# Mutating a minibinder against hypoxanthine-guanine phosphoribosyltransferase

The target is hypoxanthine-guanine phosphoribosyltransferase, a purine salvage enzyme.

Target sequence: MDITPEQAALAREEADLLHSAAEIAAILDCIAAEITAELGGKNPLVLCVMTGGVIVTGHLLTRLDFPLEQDYLHATRYRGKTSGSKNITWLHKPDIPLKGRHVLLVDDILDEGYTLREIASWCREQGAASVKVAVLADKQHDRRVDGIERDFSALELVDRYVFGFGMDYKEYWRNANGIYAVKGL

Starting 70-residue binder: ELTEEQRDLLRYVRDNPDSLPARLYRARERFAEKIEDEDPEKREQYLEQYDRGLARVYRLAAGLPDDDAR

Predicted structure:
Amino acid sequence: MDITPEQAALAREEADLLHSAAEIAAILDCIAAEITAELGGKNPLVLCVMTGGVIVTGHLLTRLDFPLEQDYLHATRYRGKTSGSKNITWLHKPDIPLKGRHVLLVDDILDEGYTLREIASWCREQGAASVKVAVLADKQHDRRVDGIERDFSALELVDRYVFGFGMDYKEYWRNANGIYAVKGL
Amino acid sequence: ELTEEQRDLLRYVRDNPDSLPARLYRARERFAEKIEDEDPEKREQYLEQYDRGLARVYRLAAGLPDDDAR
Repeated sequence: MDITPEQAALAREEADLLHSAAEIAAILDCIAAEITAELGGKNPLVLCVMTGGVIVTGHLLTRLDFPLEQDYLHATRYRGKTSGSKNITWLHKPDIPLKGRHVLLVDDILDEGYTLREIASWCREQGAASVKVAVLADKQHDRRVDGIERDFSALELVDRYVFGFGMDYKEYWRNANGIYAVKGL
Repeated sequence: ELTEEQRDLLRYVRDNPDSLPARLYRARERFAEKIEDEDPEKREQYLEQYDRGLARVYRLAAGLPDDDAR
């Protein structure tokens, strides 16, 4: 469902601020320390989960002062007529081989977790030595699929329609410098 | 050897157990245990990095100035 730029601007103006840019920067320091201790000696392969993970990955990587390789991937949930909870569609798979690698998946949010779970499972099938998941946000609700967890600290969010810092509102506001909730939702 | 700010943070955590500083403080405890066998100098560096972030989260939650230089 498309909206106009004017509708997007109004939604932003009316939204509730949940976490400021300063608060996000502060927790990224904590998350980076955790990642550095876990992976700093392992030459990890950091995979940006597109498109939502772009901004978090960029900010996080400059806090990781050790050798690492980076790549990206892009997968979306298949929306066919089946109840295919395991169906995903790959738009891009990493170019760097995963066999024997310590993989860090970076995304904006862990919500229901279906796509992240399937991505993590795929990484293990490709022979990754380990798979760790970093997200900026962890949405608090009872709809989380089994078999996926974040491995590092995160902002625990109320179950509202959120945007900013990678998370979109109808394809807008991934670039908002903060985490917001849509008015009324 | 707790600093004054660290004592204030602990009181805040006690009084606000569901707050972000409290959740990160508990995560800090698990993190410190996880790295207890690391080289002592590296362990100190990892905890210092974490604690800078935690202190900033605390200051923001408590409405205090962001004084991460000290």

The target's site combines a helical face from Ala22 to Glu38, a loop from Arg150 to Ala154, and strand residues His19, Leu155 and Glu156. All structures and outcomes here are computed, with no experimental confirmation.

Each round mutates the running best, initially the starting binder, and mutations carry forward only where stated. Residues belong to the binder unless marked as the target's.

## Round 1

Problem: Leu24 packs against target Ile27, Ala27 grazes target Glu34 and Ser153, and Phe31 covers target Ala33, Glu34 and Ala37. Verdict on Leu24 to Trp, Ala27 to Asn and Phe31 to Ile, all in helix 2?

Solution: Strongly detrimental to predicted binding. No reliable pose emerges, so the cause is unclear.

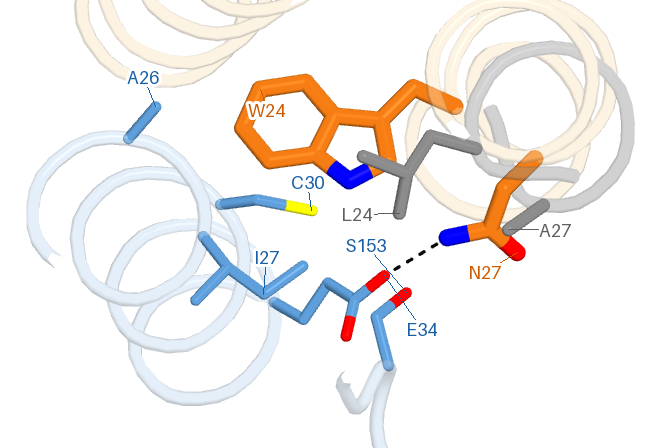
Leu24 to Trp and Ala27 to Asn near target Ile27 and Ser153, with old side chains gray, new ones orange and target residues blue. Throughout, dashed lines are the polar contacts of just the one model drawn; the text counts only contacts that most of the models share.

## Round 2

Problem: Leu60, in helix 3, rests on target Ala22 and Glu23. Is Leu60 to Lys a help, a hindrance or neither?

Solution: A predicted hindrance. Lysine only brushes target Ser20 and Glu23, suggesting that leucine's nonpolar packing matters.

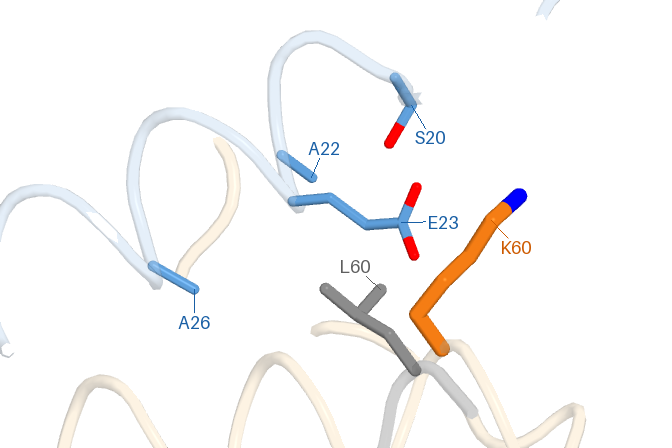
Leu60 to Lys near target Ser20, Ala22 and Glu23.

## Round 3

Problem: In helix 3, Tyr46 meets target Thr36 and Ala37, Gly53 skims target Ala26, Asp29 and Cys30, and Arg56 forms a salt bridge with target Asp29. Imagine Tyr46 to His, Gly53 to Asn and Arg56 to Trp. How would affinity compare?

Solution: Much lower predicted affinity, without a dependable pose. Losing the charge pair or crowding position 53 could contribute.

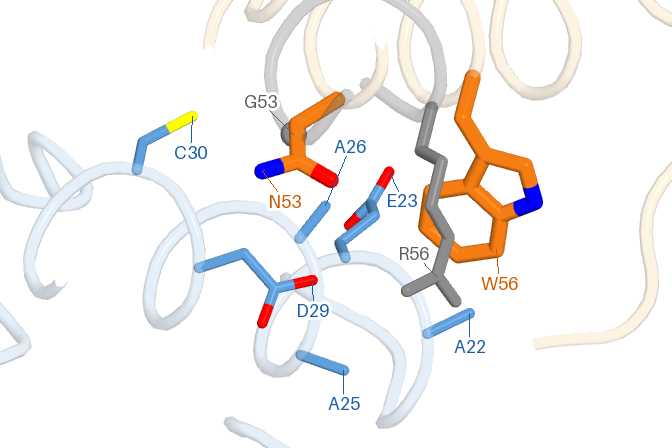
Arg56 to Trp and Gly53 to Asn near target Ala26, Asp29 and Cys30.

## Round 4

Problem: Ala27 scarcely reaches target Glu34 and Ser153. What verdict would you give Ala27 to Lys?

Solution: Favorable; modelled binding goes up, making this the running best. Lys27 hydrogen-bonds to the backbone of target Ser153, while Leu20 replaces Leu24 against target Ile27. A longer side chain probably helps by reaching the target's loop.

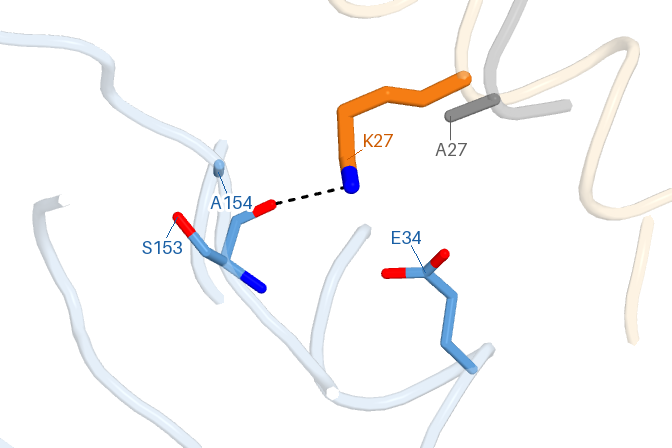
Ala27 to Lys near target Glu34, Ser153 and Ala154.

## Round 5

Problem: Leu54, in helix 3, lightly touches target Cys30. How does Leu54 to Ile change affinity?

Solution: It is predicted to fall sharply. Ile54 keeps that light touch, while Tyr50 leaves target Ala33 and hydrogen bonds appear nearby. These contacts hardly explain the drop; perhaps branching near the backbone disturbs the helix.

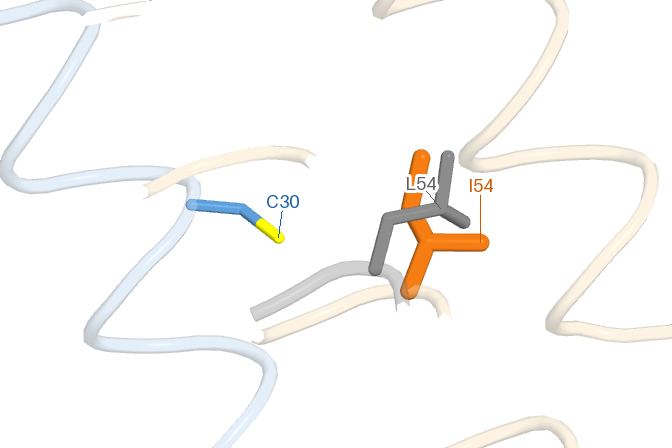
Leu54 to Ile beside target Cys30.

## Round 6

Problem: Arg23, in helix 2, now only grazes target Glu156. Verdict on Arg23 to Glu?

Solution: Neutral for predicted binding. Glu23 packs against target Glu156 despite their like charges, and Lys27 sits near the similarly positive target Arg150. Packing may offset repulsion.

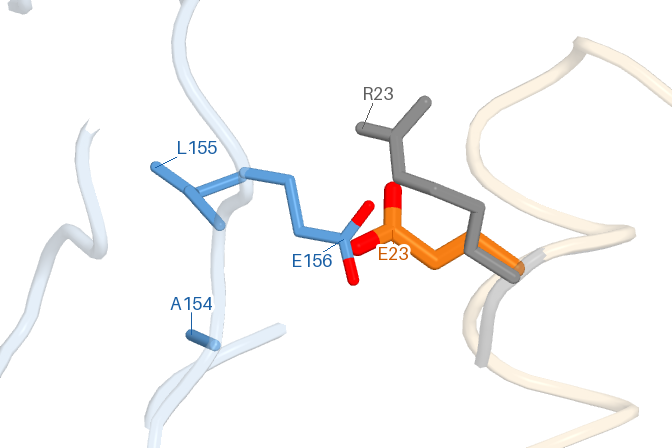
Arg23 to Glu near target Leu155 and Glu156.

## Round 7

Problem: Loop residue Glu38 brushes target Ala37, Lys42 in helix 3 has no lasting target contact, and Leu54 grazes target Cys30. Do Glu38 to Ala, Lys42 to Gln and Leu54 to Trp together help, hinder or neither?

Solution: A large predicted hindrance, leaving the binder's placement uncertain. Position 54's earlier sensitivity makes the bulky tryptophan a suspect, though its effect is not isolated.

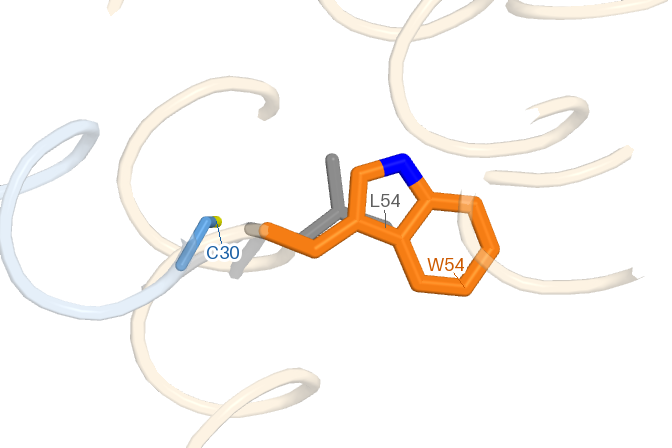
Leu54 to Trp beside target Cys30.

## Round 8

Problem: Gln49, in helix 3, lies against target Ala33. Imagine changing only Gln49 to Phe. How would affinity compare?

Solution: Computed affinity is comparable. The ring covers target Asp29, Ala32 and Ala33, so extra contact here apparently adds little.

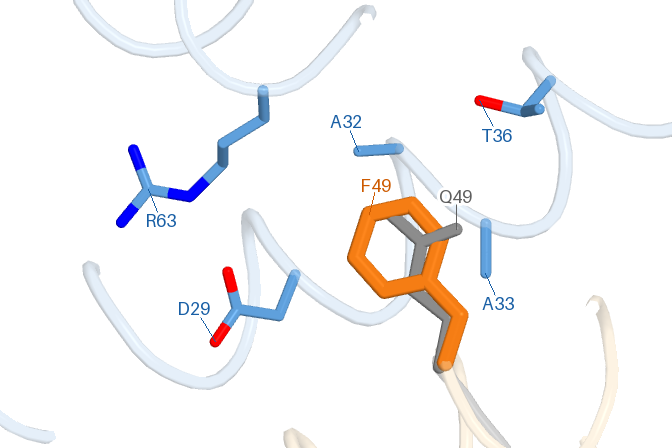
Gln49 to Phe near target Asp29, Ala32 and Ala33.

## Round 9

Problem: Arg23 skims target Glu156, and Gly53 skims target Ala26, Asp29 and Cys30. What verdict would you give Arg23 to Leu with Gly53 to Val?

Solution: Very unfavorable; predicted binding drops steeply. Both new residues pack against those same partners, but Leu20 loses target Leu155, and Gln49 and Tyr50 lose target Ala33. Valine may wedge the helices apart, although it is not tested alone.

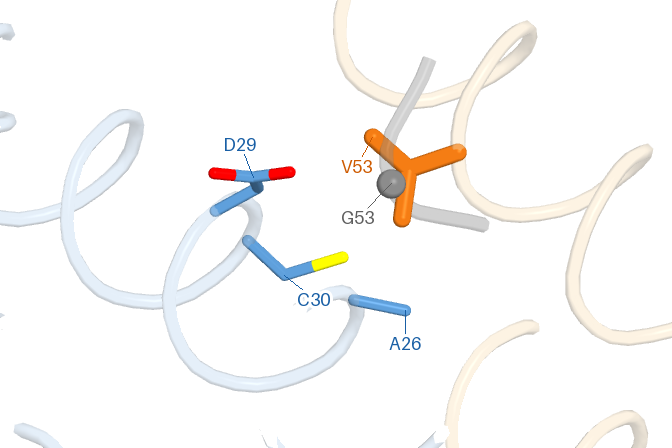
Gly53 to Val near target Ala26, Asp29 and Cys30.

## Round 10

Problem: Lys27 hydrogen-bonds to the backbone of target Ser153. How does Lys27 to Met change affinity?

Solution: It is expected to stay about level. Met27 rests on target Ala154, and Leu24 gains target Cys30. Packing from another long side chain plausibly compensates for the lost bond.

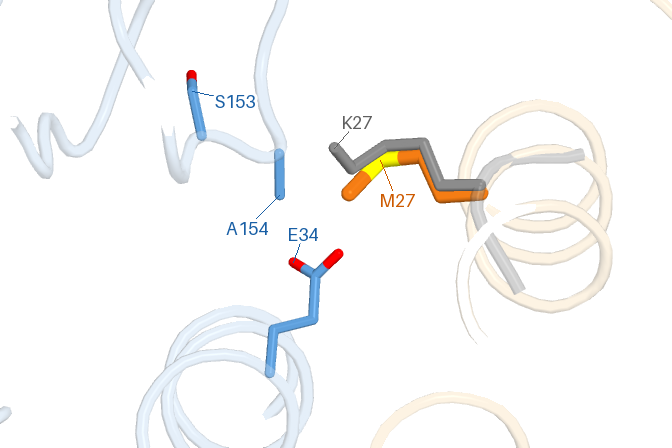
Lys27 to Met near target Ser153 and Ala154.

## Round 11

Problem: Lys34, in helix 2, makes a salt bridge with target Glu38, and Gly53 brushes target Ala26, Asp29 and Cys30. Verdict on Lys34 to His with Gly53 to Phe?

Solution: Highly detrimental in the prediction, with no trustworthy pose. The ring may not fit at position 53, and losing lysine's charge could also matter.

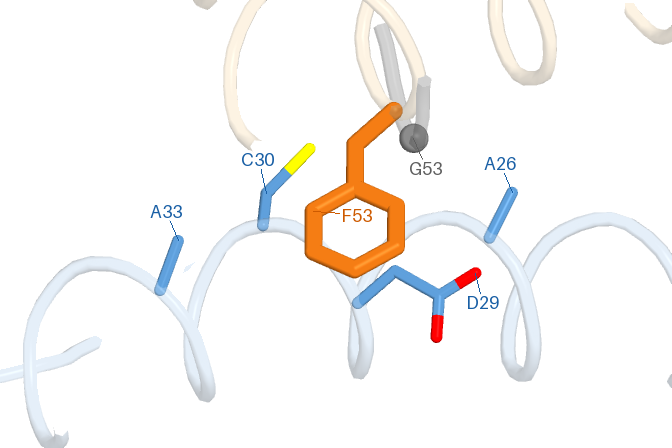
Gly53 to Phe, laid onto the earlier design's pose, near target Ala26, Asp29 and Cys30.

## Round 12

Problem: Glu38 just reaches target Ala37, and Gln49 packs against target Ala33. Is Glu38 to Tyr with Gln49 to Ala a help, a hindrance or neither?

Solution: A predicted help; both mutations join the running best. Tyr38 lies against target Ala37 and hydrogen-bonds to its backbone. Ala49 only grazes target Ala33, which Phe31 stops packing against. Tyrosine's contacts could explain the gain, but neither mutation is tested separately.

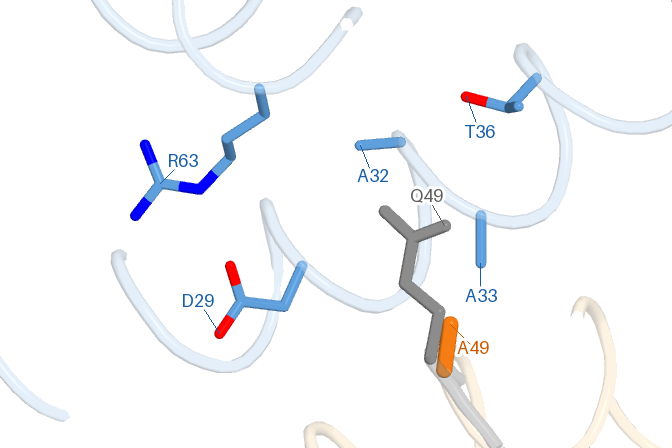
Gln49 to Ala near target Ala32 and Ala33.

## Round 13

Problem: Lys34 pairs with target Glu38, and Leu60 covers target Ala22 and Glu23. Imagine Lys34 to His with Leu60 to Asn. How would affinity compare?

Solution: Lower modelled affinity. His34 trades the salt bridge for a hydrogen bond, and Asn60 merely skims target Ser20 and Glu23. These losses seemingly outweigh a salt bridge gained between Arg23 and target Glu156.

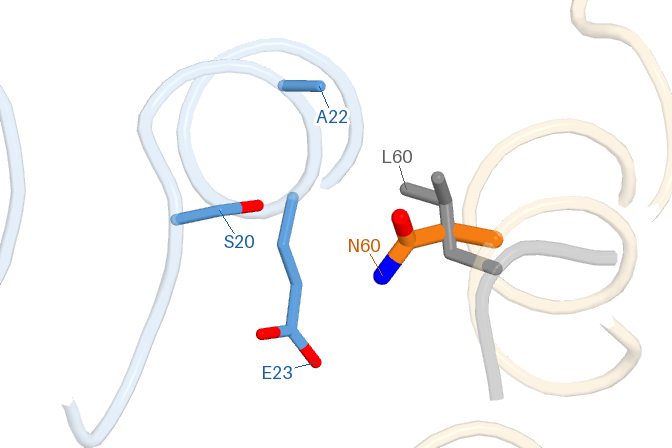
Leu60 to Asn near target Ser20, Ala22 and Glu23.

## Round 14

Problem: In helix 2, Leu20 contacts target Glu23, Ile27 and Leu155, Leu24 meets target Ala154, and Phe31 covers target Glu34 and Ala37. What verdict would you give Leu20 to Tyr, Leu24 to Val and Phe31 to Leu?

Solution: Very unfavorable for computed binding. No convincing pose remains, possibly because reshaping three nonpolar contacts spoils the fit.

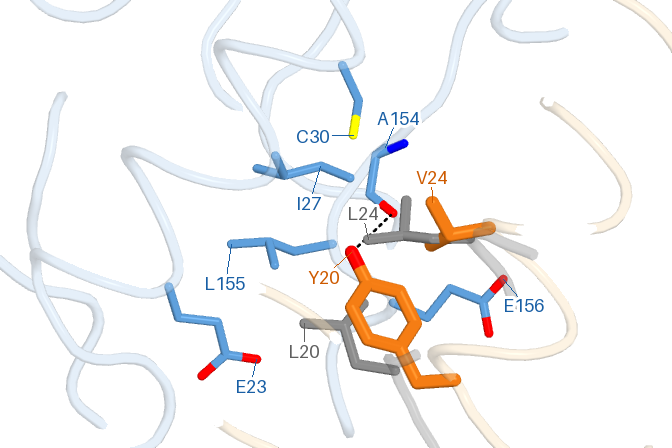
Leu20 to Tyr and Leu24 to Val near target Ile27, Ala154 and Leu155.

## Round 15

Problem: Arg23 rests on target Glu156. Lys27 bonds to target Ser153's backbone and meets target Ala154, close to the positive target Arg150. Glu29, also in helix 2, has no consistent target contact. How do Arg23 to Glu, Lys27 to Gln and Glu29 to Gln change affinity?

Solution: They are predicted to raise it, and all enter the running best. Gln27 packs against target Ser153 and hydrogen-bonds to target Arg150 and target Ala154's backbone. Glu23 bonds to target Glu156's backbone despite their like charges. Replacing repulsion at target Arg150 with a hydrogen bond may help, though Arg30 now approaches that charge and credit cannot be divided.

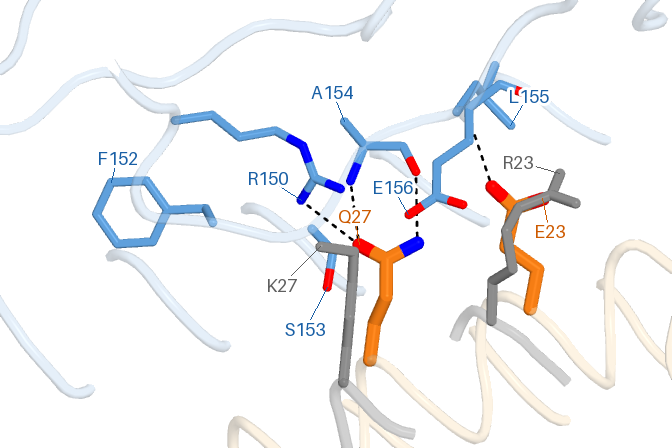
Lys27 to Gln and Arg23 to Glu near target Arg150, Ala154 and Glu156.

## Round 16

Problem: Tyr50, in helix 3, covers target Cys30 and Glu34 and hydrogen-bonds to target Ser153. Leu54 grazes target Cys30, while Arg56 meets target Ala26 and pairs with target Asp29. Verdict on Tyr50 to Leu, Leu54 to Phe and Arg56 to His?

Solution: Severely detrimental to predicted binding. These positions keep their packing but lose the hydrogen bond and salt bridge. Those losses, or disturbing position 54, may be responsible.

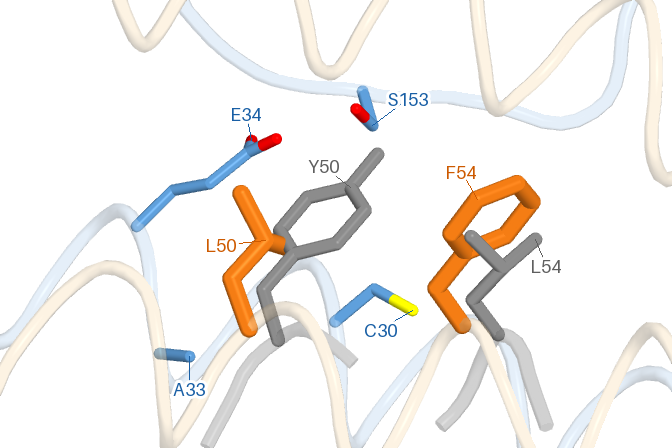
Tyr50 to Leu and Leu54 to Phe near target Cys30, Glu34 and Ser153.

## Round 17

Problem: Phe31 lies across target Glu34 and Ala37. Is Phe31 to Leu a help, a hindrance or neither?

Solution: A hindrance to modelled binding. Leucine scarcely reaches either partner, and Glu23 loses its bond to target Glu156. The larger ring probably fills this space better.

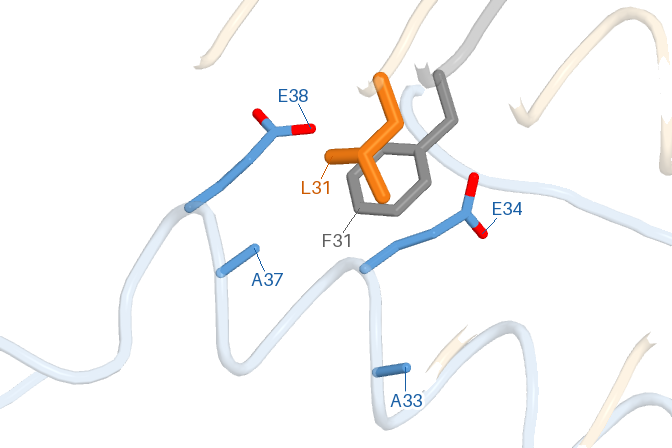
Phe31 to Leu near target Glu34 and Ala37.

## Round 18

Problem: Leu24 now packs against target Ile27 and Cys30. Imagine changing only Leu24 to Val. How would affinity compare?

Solution: Predicted affinity is roughly unchanged. Valine keeps target Ile27 but loses target Cys30, suggesting that the second contact is dispensable.

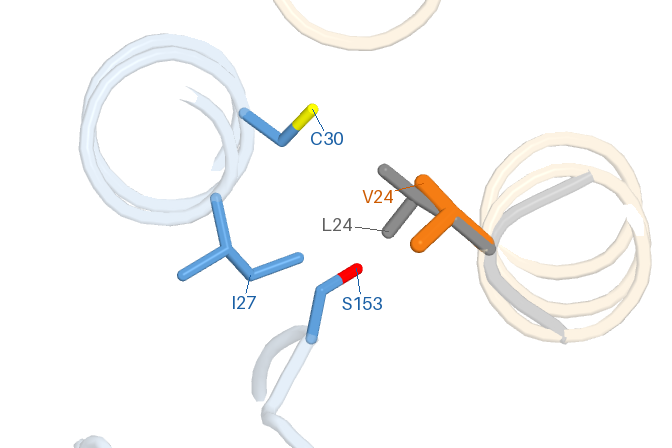
Leu24 to Val near target Ile27 and Cys30.

## What the target wants

The overall best comes from round 15, with a confidently modelled interface and far better predicted binding than the start. It carries Arg23 to Glu, Ala27 to Gln, Glu29 to Gln, Glu38 to Tyr and Gln49 to Ala.

Final sequence: ELTEEQRDLLRYVRDNPDSLPAELYRQRQRFAEKIEDYDPEKREQYLEAYDRGLARVYRLAAGLPDDDAR

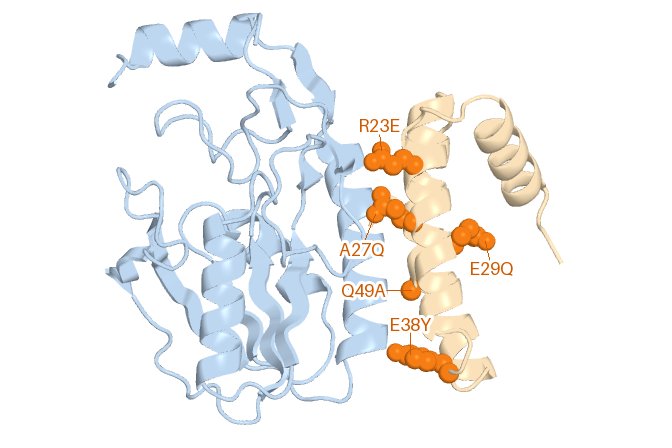
The final complex, with the target pale blue, the binder pale orange and side chains that differ from the start as orange spheres.

Along the target's helix, the predictions favor an aromatic Phe31 and a nonpolar Leu60. The best design also packs Leu20 against target Leu155 and Tyr38 and Tyr46 against target Ala37, bonds Tyr50 to target Ser153, and pairs Lys34 and Arg56 with target Glu38 and Asp29, although none of these is tested alone. At position 27, the predictions favor a side chain long enough to reach the target's loop, with uncharged, hydrogen-bonding glutamine in the best combination.

Positions 23, 24 and 49 tolerate the single mutations tried. The predictions argue against shrinking Phe31, making position 60 polar or replacing Leu54, despite its slight contact. Enlarging Gly53 also looks risky: every combination doing so fares far worse, suggesting that the target's helix needs room to lie close there.